The starting design was a 125-residue nanobody (VHH), modelled with its CDR2 and CDR3 loops against helices and adjoining loops of S-adenosylmethionine decarboxylase from a Paracoccaceae bacterium. All structures and outcomes described here came from computation rather than measurement.

Target sequence: MHSHILLKATLDASNPLLTNTVFGSSFLIEWIRMNGMNIIGKPVMHKFETQKDCVNKPGGISGIALLCESHVSIHTYPEIQTIYADMFSCKILDKEKNLSFIKRYEPKSMDFDLIFRN

Starting binder sequence: DVQLVESGGGLVNPGGSLRLSCAASGRTSSDDVKGWFRQAPGKEREFVVAINWEDIVFDAVSLEGRFTISRDNAKNTVYLQINSLRPEDTAVYYCASLTRAETSLLWKPKYYDYWGQGTLVTVSS

The predicted pose of the binder on its target:
């Protein structure tokens, strides 16, 4: 059985998670570690600086991290102050523990789903 | 308790450079975050840059890479190198320490446990 967390959240416009790859990388690492998991290597991060990168993400970031049998990702959209993130895990994840972690980023709104996949 | 003492502020011409120092003493921790903030007249304290125990640097994107943090663990000191100084960089610069480092909080002044008294940087024409 695998767990999948699906997250959409809006943040304060000044929150550096929206635009800064170092904050994004640390978000992924810390989210993994709070669930008792270990990352393989480093997160792969990209900053979208120009219109040539992607149509809808100027200034945003994307990142993904690998675990043994899992992944964690983030995509941000600064113009609408929104992040999309997911965690796919071979472990049974704790909903309240993961909600508490996300709430430390003080989201203005949040859609959080935990799905078990057979 | 931790004590933080900033130094290196002063009057500089536009385009110049300064190096600020922050000496830490007292009950220090190897897993703290050290940060630099600044406060211009009539403004709130603003995040500049921070460094964690793994030497990972977190900076404010709006500063265009002109601000560089480093540290010397043997001297228990962090430094802020400021290059290409502009009049809008005029502010009191504060060193701060966050004992339980979480990236979600390190850009907000209210979560830092200890603060120095500040050092004034004035950029004039």
């Amino acid at each position: 059985m695998h767990s999948h967390i699906l997250l959409k959240a809006t943040l304060d416009a000044s929150n550096p998670l929206l635009t800064n790859t170092v904050f994004g990388s640390s978000f992924l690492i810390e989210w993994i570690r709070m669930n008792g998991m270990n990352i393989i290597g480093k997160p792969v991060m990209h900053k979208f600086e120009t219109q040539k990168d992607c149509v809808n993400k100027p200034g945003g970031i994307s990142g993904i991290a690998l675990l043994c049998e899992s992944h964690v990702s983030i995509h941000t959209y600064p113009e609408i102050q929104t992040i999309y993130a997911d965690m796919f895990s071979c472990k049974i994840l704790d909903k309240e523990k993961n909600l508490s972690f996300i709430k430390r980023y003080e989201p203005k709104s949040m859609d959080f789903d935990l799905i078990f996949r057979n | 308790d931790v004590q933080l003492v900033e130094s290196g502020g002063g009057l500089v011409n536009p385009g110049g450079s300064l190096r600020l120092s922050c000496a830490a003493s007292g009950r220090t921790s190897s897993d703290d975050v050290k940060g630099w903030f600044r406060q211009a007249p009539g403004k709130e304290r603003e995040f500049v840059v921070a460094i964690n125990w793994e030497d990972i640097v977190f900076d404010a994107v709006s500063l265009e890479g002109r601000f560089t943090i480093s540290r010397d663990n043997a001297k228990n000191t962090v430094y802020l190198q400021i290059n290409s100084l502009r009049p809008e960089d005029t502010a009191v610069y504060y060193c701060a320490s966050l004992t339980r480092a979480e990236t979600s909080l390190l850009w907000k002044p209210k979560y830092y446990d200890y603060w120095g008294q500040g050092t004034l940087v004035t950029v004039s024409s």

Residues were numbered sequentially along each chain, not by an antibody scheme. Binder Phe47, Phe58, Leu106 and Trp107 gathered around target Phe23, while binder Asp59 made a backbone hydrogen bond with target Asn20. In CDR3, binder Glu102, Thr103 and Ser104 met target Arg104, Glu30 and Tyr105, respectively, and binder Lys108 and Tyr111 both engaged target Glu106. Each variant was made by mutating the best binder so far, termed the parent.

Our calculations indicated that p.Thr103Arg with p.Tyr111Asn strongly disfavored complex formation. Binder Thr103 had hydrogen-bonded to target Glu30, and binder Tyr111 to target Glu106. Neither replacement kept a steady contact, although arginine could in principle have paired with glutamate. Binder Trp107 also lost its packing against target Ser14.

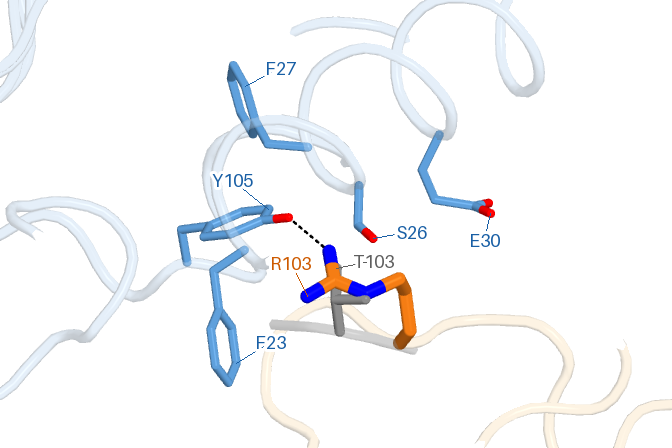
Close-up of p.Thr103Arg, with the old side chain in gray, the new one in orange and target residues, including Phe23, Ser26 and Glu30, in blue. Each close-up shows one of several predicted models, with close polar atoms joined by dashes; the text counts only contacts that most of the models share.

Due to p.Phe58Glu and p.Glu102Gln, the predicted interaction was severely undermined, and the binder could not be placed reliably. The first mutation put a charge where a ring had covered target Val22, Phe23 and Ser26, and the second removed the charge that had paired with target Arg104. Either could have been responsible.

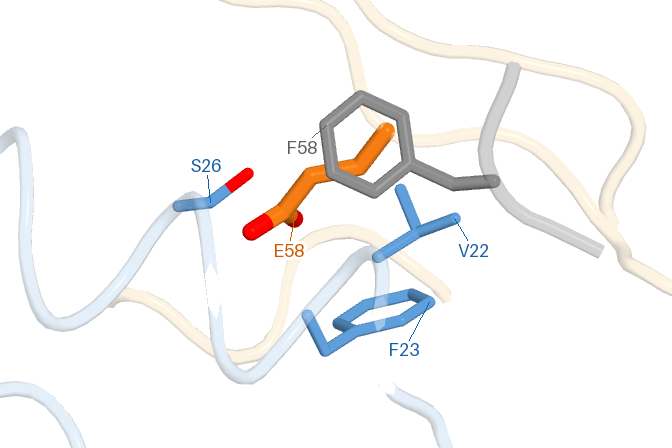
The p.Phe58Glu mutation beside target Val22, Phe23 and Ser26.

With p.Phe58Ile alone in place, the target was predicted to be engaged far worse than by the parent. No dependable binding geometry emerged. Isoleucine is hydrophobic but branched, which suggested that the helical surface at target Val22, Phe23 and Ser26 needed the broad, flat face of a ring.

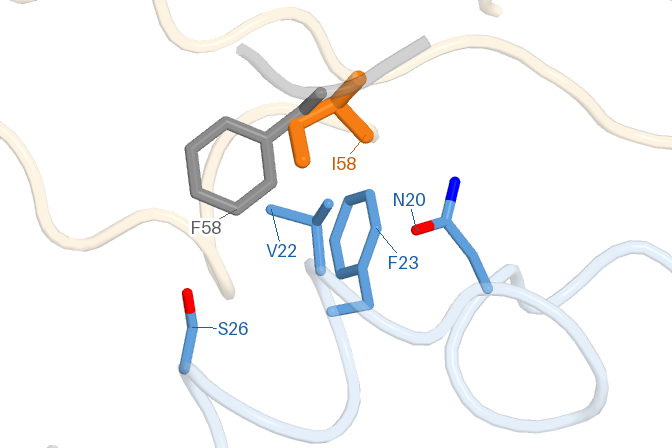
The p.Phe58Ile mutation with target Asn20, Val22, Phe23 and Ser26.

The effect of p.Phe58Leu with p.Leu106Tyr was to lower predicted affinity sharply. Both original side chains had rested on target Phe23, and shrinking one while enlarging the other left the binder's position uncertain.

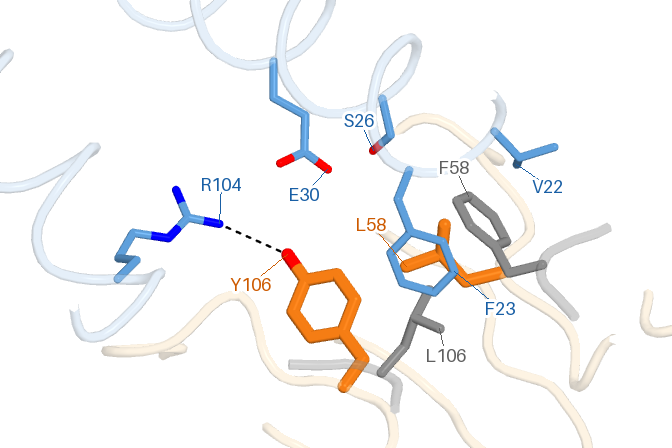
The p.Phe58Leu and p.Leu106Tyr mutations with target Val22, Phe23, Ser26, Glu30 and Arg104.

The variant carrying only p.Phe58Leu was expected to bind far more loosely than the parent. The packing against target Val22, Phe23 and Ser26 again gave way to an unresolved complex, so this mutation was damaging even with binder Leu106 intact. Like isoleucine, leucine apparently could not stand in for the ring.

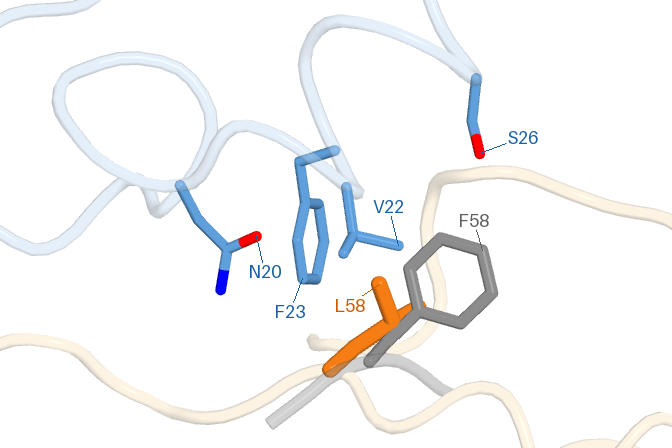
The p.Phe58Leu mutation near target Asn20, Val22, Phe23 and Ser26.

With p.Ser104Ala in place, predicted binding rose. Binder Ser104 had packed against target Tyr105, whereas alanine contacted both target Arg104 and Tyr105, and binder Thr103 gained packing against target Phe23. Removing the hydroxyl may have let this part of CDR3 settle closer to the target helices. This variant became the parent.

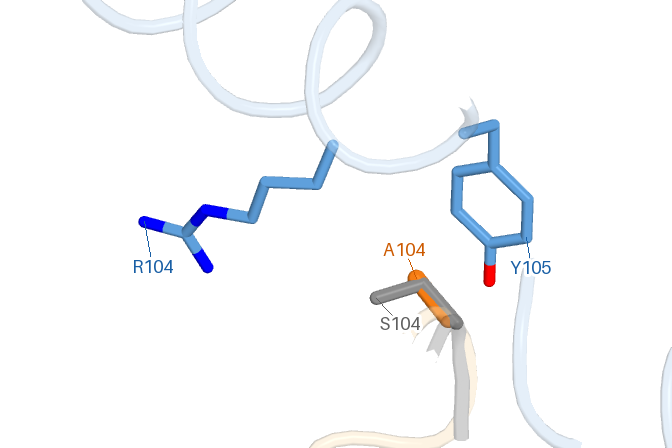
The p.Ser104Ala mutation beside target Arg104 and Tyr105.

The calculations indicated that p.Val57Leu with p.Trp107Ser strongly disfavored association. Binder position 57 only grazed target Val22 before and after. Binder Trp107, however, had spanned target Ser14, Asn15, Pro16 and Phe23, of which serine merely brushed Pro16. Loss of the large indole was the likelier cause, and a new salt bridge between binder Glu54 and target Arg33 did not compensate.

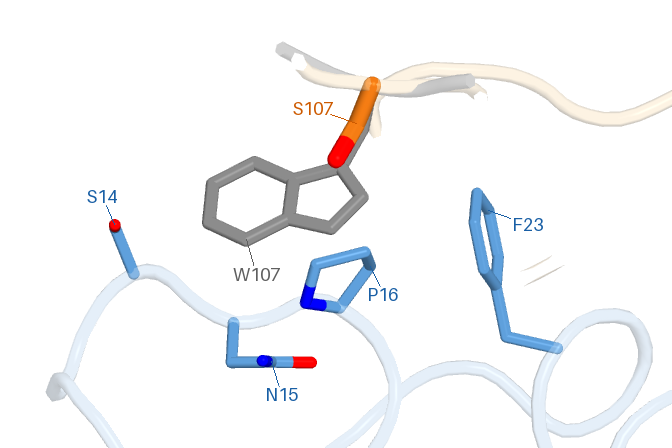
The p.Trp107Ser mutation with target Ser14, Asn15, Pro16 and Phe23.

Owing to p.Leu106Gln, the modelled interaction was greatly weakened. Leucine had lain against target Phe23, whereas glutamine found no lasting contact. A polar amide was probably a poor match for this hydrophobic cluster.

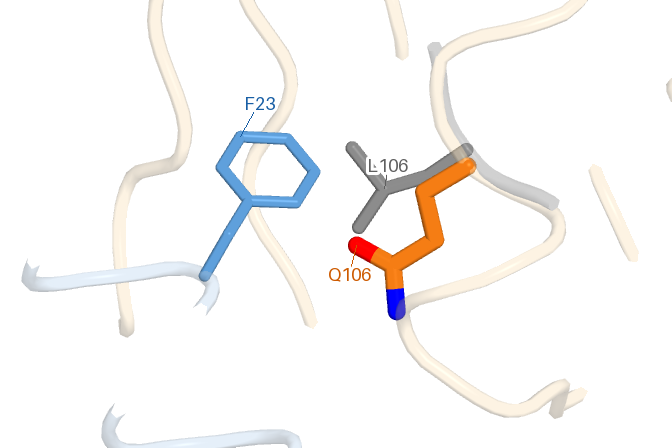
The p.Leu106Gln mutation beside target Phe23.

With p.Lys108Tyr, the binder was predicted to engage the target much less well than the parent did. The salt bridge to target Glu106 was replaced by glancing contacts with target Asn15, Tyr105 and Glu106, suggesting that positive charge was more useful here than aromatic bulk.

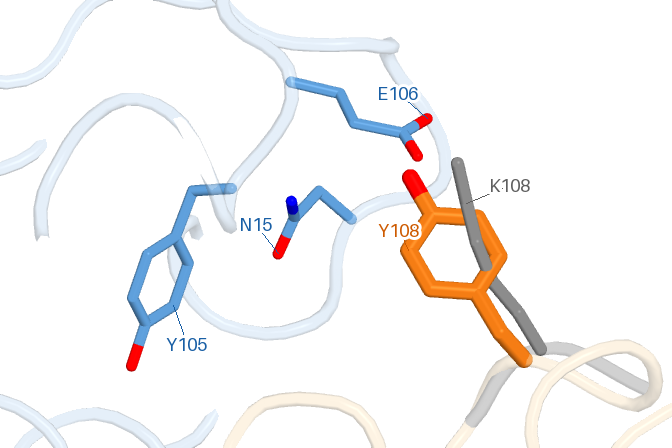
The p.Lys108Tyr mutation with target Asn15, Tyr105 and Glu106.

Together, p.Phe58Tyr and p.Leu105Tyr raised predicted affinity. Binder Tyr58 kept the ring packing against target Val22, Phe23 and Ser26 and added a hydrogen bond to that serine, presumably through its hydroxyl. Binder Tyr105 lay against target Arg104, which leucine had scarcely reached. Either gain could have accounted for the improvement, and both mutations were carried forward.

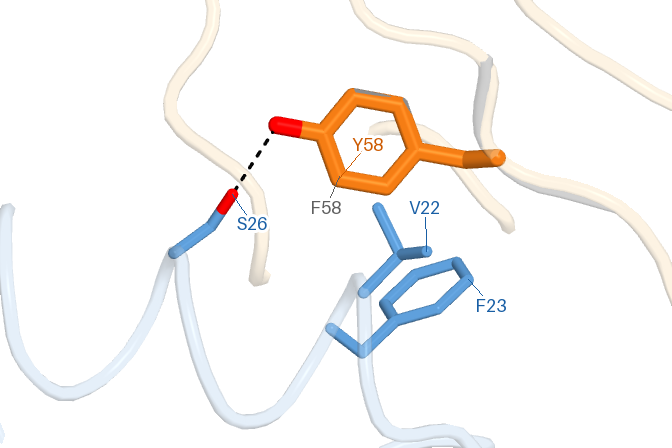
The p.Phe58Tyr mutation beside target Val22, Phe23 and Ser26.

The variant combining p.Tyr58Val and p.Ala104Val was expected to be a far looser binder than the parent, and it had no well-defined placement. Valine at binder position 58 removed both the ring and its hydrogen bond. At position 104 it may also have crowded target Arg104 and Tyr105, where alanine had fitted, but that effect was not isolated.

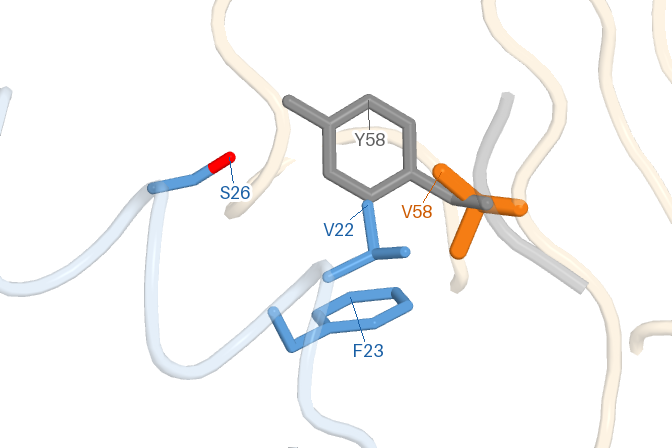
The p.Tyr58Val mutation with target Val22, Phe23 and Ser26.

With p.Glu102Pro and p.Thr103Ala in place, computed binding rose. Proline still packed against target Arg104 but gave up the salt bridge. Alanine kept the backbone hydrogen bond to target Glu30 while losing threonine's other bond to it and its packing against target Phe23 and Ser26. Binder Leu106 also ceased to pack against target Phe23. These losses did not explain the gain, although proline might have stiffened the loop in a suitable shape. Both mutations passed into the new parent.

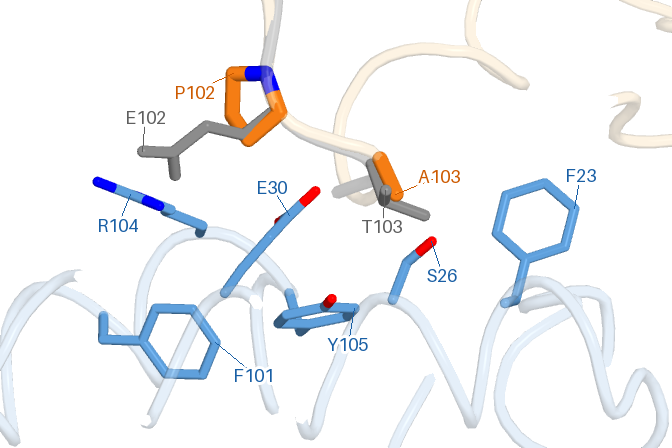
The p.Thr103Ala and p.Glu102Pro mutations among target residues including Phe23, Ser26, Glu30 and Arg104.

Our calculations indicated that p.Ile56Thr with p.Ala103Ile disfavored complex formation. Binder position 56 remained in marginal contact with target Val22. Binder Ile103 kept the backbone hydrogen bond and added packing against target Phe23, Ser26 and Glu30, but binder Trp107 lost its hold on target Phe23. The added bulk may have displaced a more valuable contact.

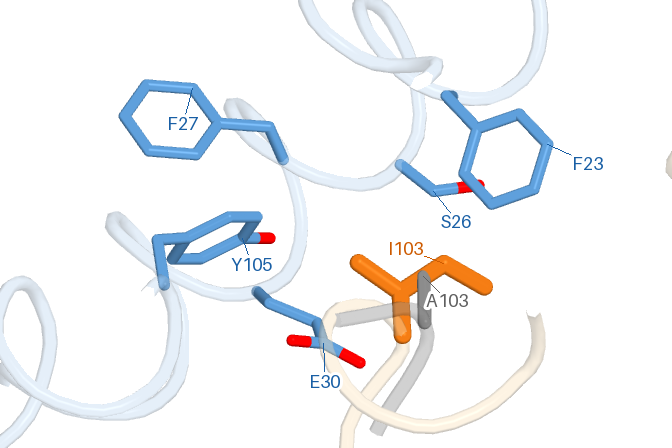
The p.Ala103Ile mutation with target Phe23, Ser26, Phe27, Glu30 and Tyr105.

Due to p.Tyr58Phe and p.Ala103Tyr, the predicted interaction was heavily undermined. Phenylalanine preserved the ring packing but lost the hydrogen bond to target Ser26. Binder Tyr103 retained the backbone bond and added packing against target Ser26 and Glu30. The missing hydroxyl, the bulk at position 103 or both could have been at fault.

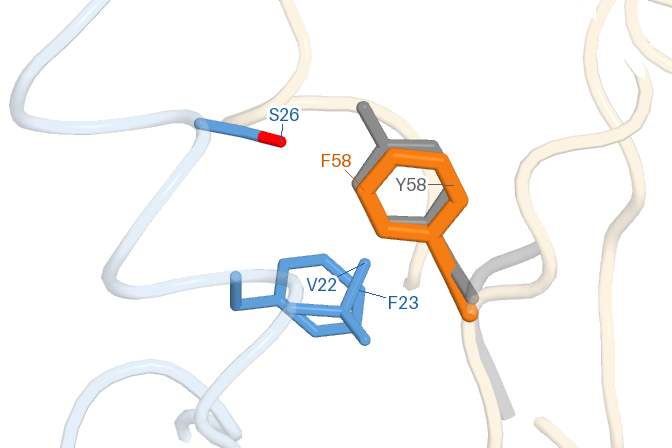
The p.Tyr58Phe mutation beside target Val22, Phe23 and Ser26.

With p.Tyr58Glu and p.Lys110Leu in place, modelled engagement of the target was far poorer than for the parent, and no trustworthy arrangement was found. Glutamate replaced the ring facing target Val22 and Phe23, while leucine could not form the salt bridge that binder Lys110 made with target Glu106 in the parent.

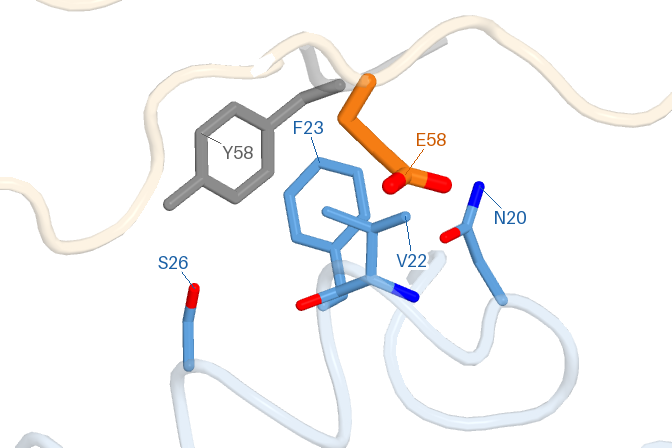
The p.Tyr58Glu mutation, superimposed on the parent's pose, with target Asn20, Val22, Phe23 and Ser26.

The joint effect of p.Tyr58Val and p.Ala103Leu was a large drop in predicted affinity. The binder's orientation was uncertain, so the fate of the backbone bond from position 103 to target Glu30 could not be judged. The result resembled the earlier losses of the ring at binder position 58, although the larger leucine may have contributed.

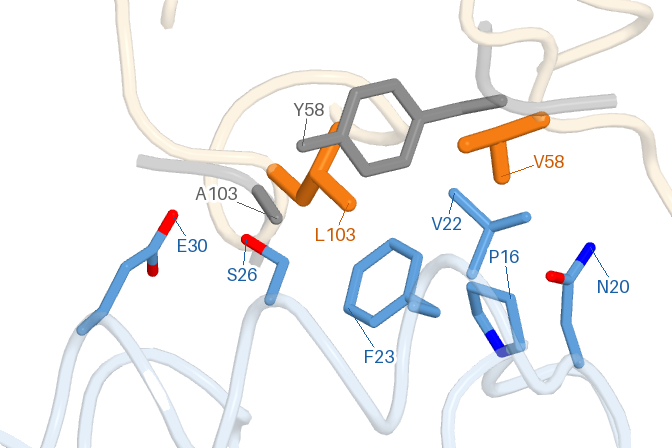
The p.Tyr58Val and p.Ala103Leu mutations with target residues including Val22, Phe23, Ser26 and Glu30.

With p.Tyr58Lys and p.Asp59Gln in place, predicted binding fell steeply, and the complex could not be modelled with confidence. A flexible, charged chain replaced the ring, and the aspartate that had hydrogen-bonded to target Asn20 through both backbone and side chain was also changed. Two neighboring CDR2 anchors were probably disturbed at once.

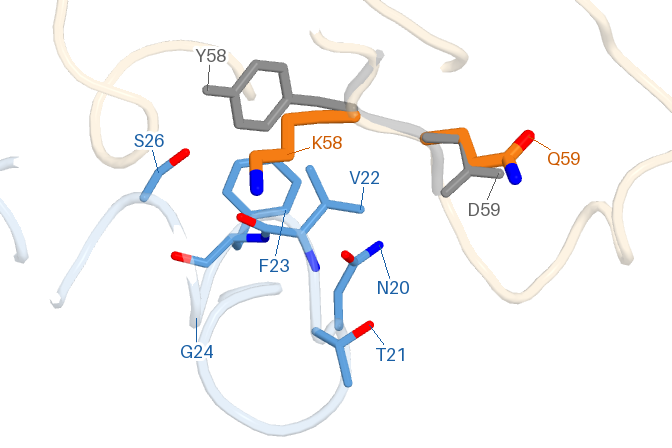
The p.Tyr58Lys and p.Asp59Gln mutations, superimposed on the parent's pose, with target residues including Asn20, Val22, Phe23 and Ser26.

The best design overall carried p.Phe58Tyr, p.Glu102Pro, p.Thr103Ala, p.Ser104Ala and p.Leu105Tyr. It was predicted to bind far better than the starting design, and its interface was modelled with confidence.

Final binder sequence: DVQLVESGGGLVNPGGSLRLSCAASGRTSSDDVKGWFRQAPGKEREFVVAINWEDIVYDAVSLEGRFTISRDNAKNTVYLQINSLRPEDTAVYYCASLTRAPAAYLWKPKYYDYWGQGTLVTVSS

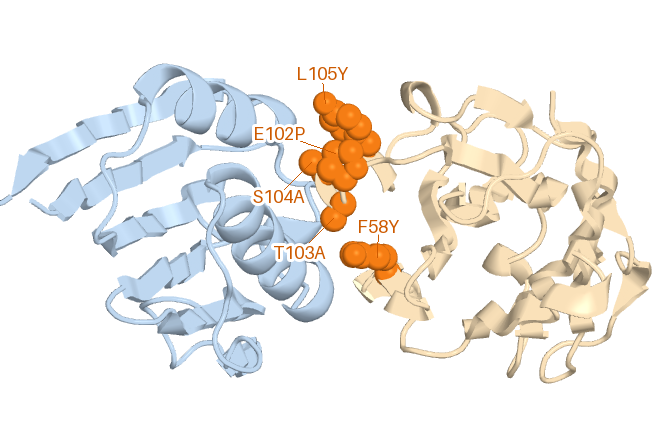
The whole final complex, with the target in pale blue, the binder in pale orange and side chains that differ from the start as orange spheres.

Overall, the predictions favored aromatic binder residues around target Phe23. Position 58 needed a ring, with tyrosine also offering a hydrogen bond to target Ser26. Binder Trp107 extended this packing to target Ser14, Asn15 and Pro16, and framework Phe47, which was never varied, completed the cluster. In the favored design, binder Asp59 and Val61 met target Asn20, while binder Lys108, Lys110 and Tyr111 supplied positive charges and a hydrogen bond to target Glu106.

Within CDR3, the predictions favored alanine at binder position 104 and, on the evidence of paired mutations only, alanine at 103 beside target Glu30, with proline at 102 and tyrosine at 105 against target Arg104. They argued against aliphatic residues at binder position 58, polar glutamine at 106 and exchanging the charge at 108 for a ring. Charged residues at 58, bulky ones at 103 and serine at 107 also appeared worth avoiding, although each was tested only alongside another mutation.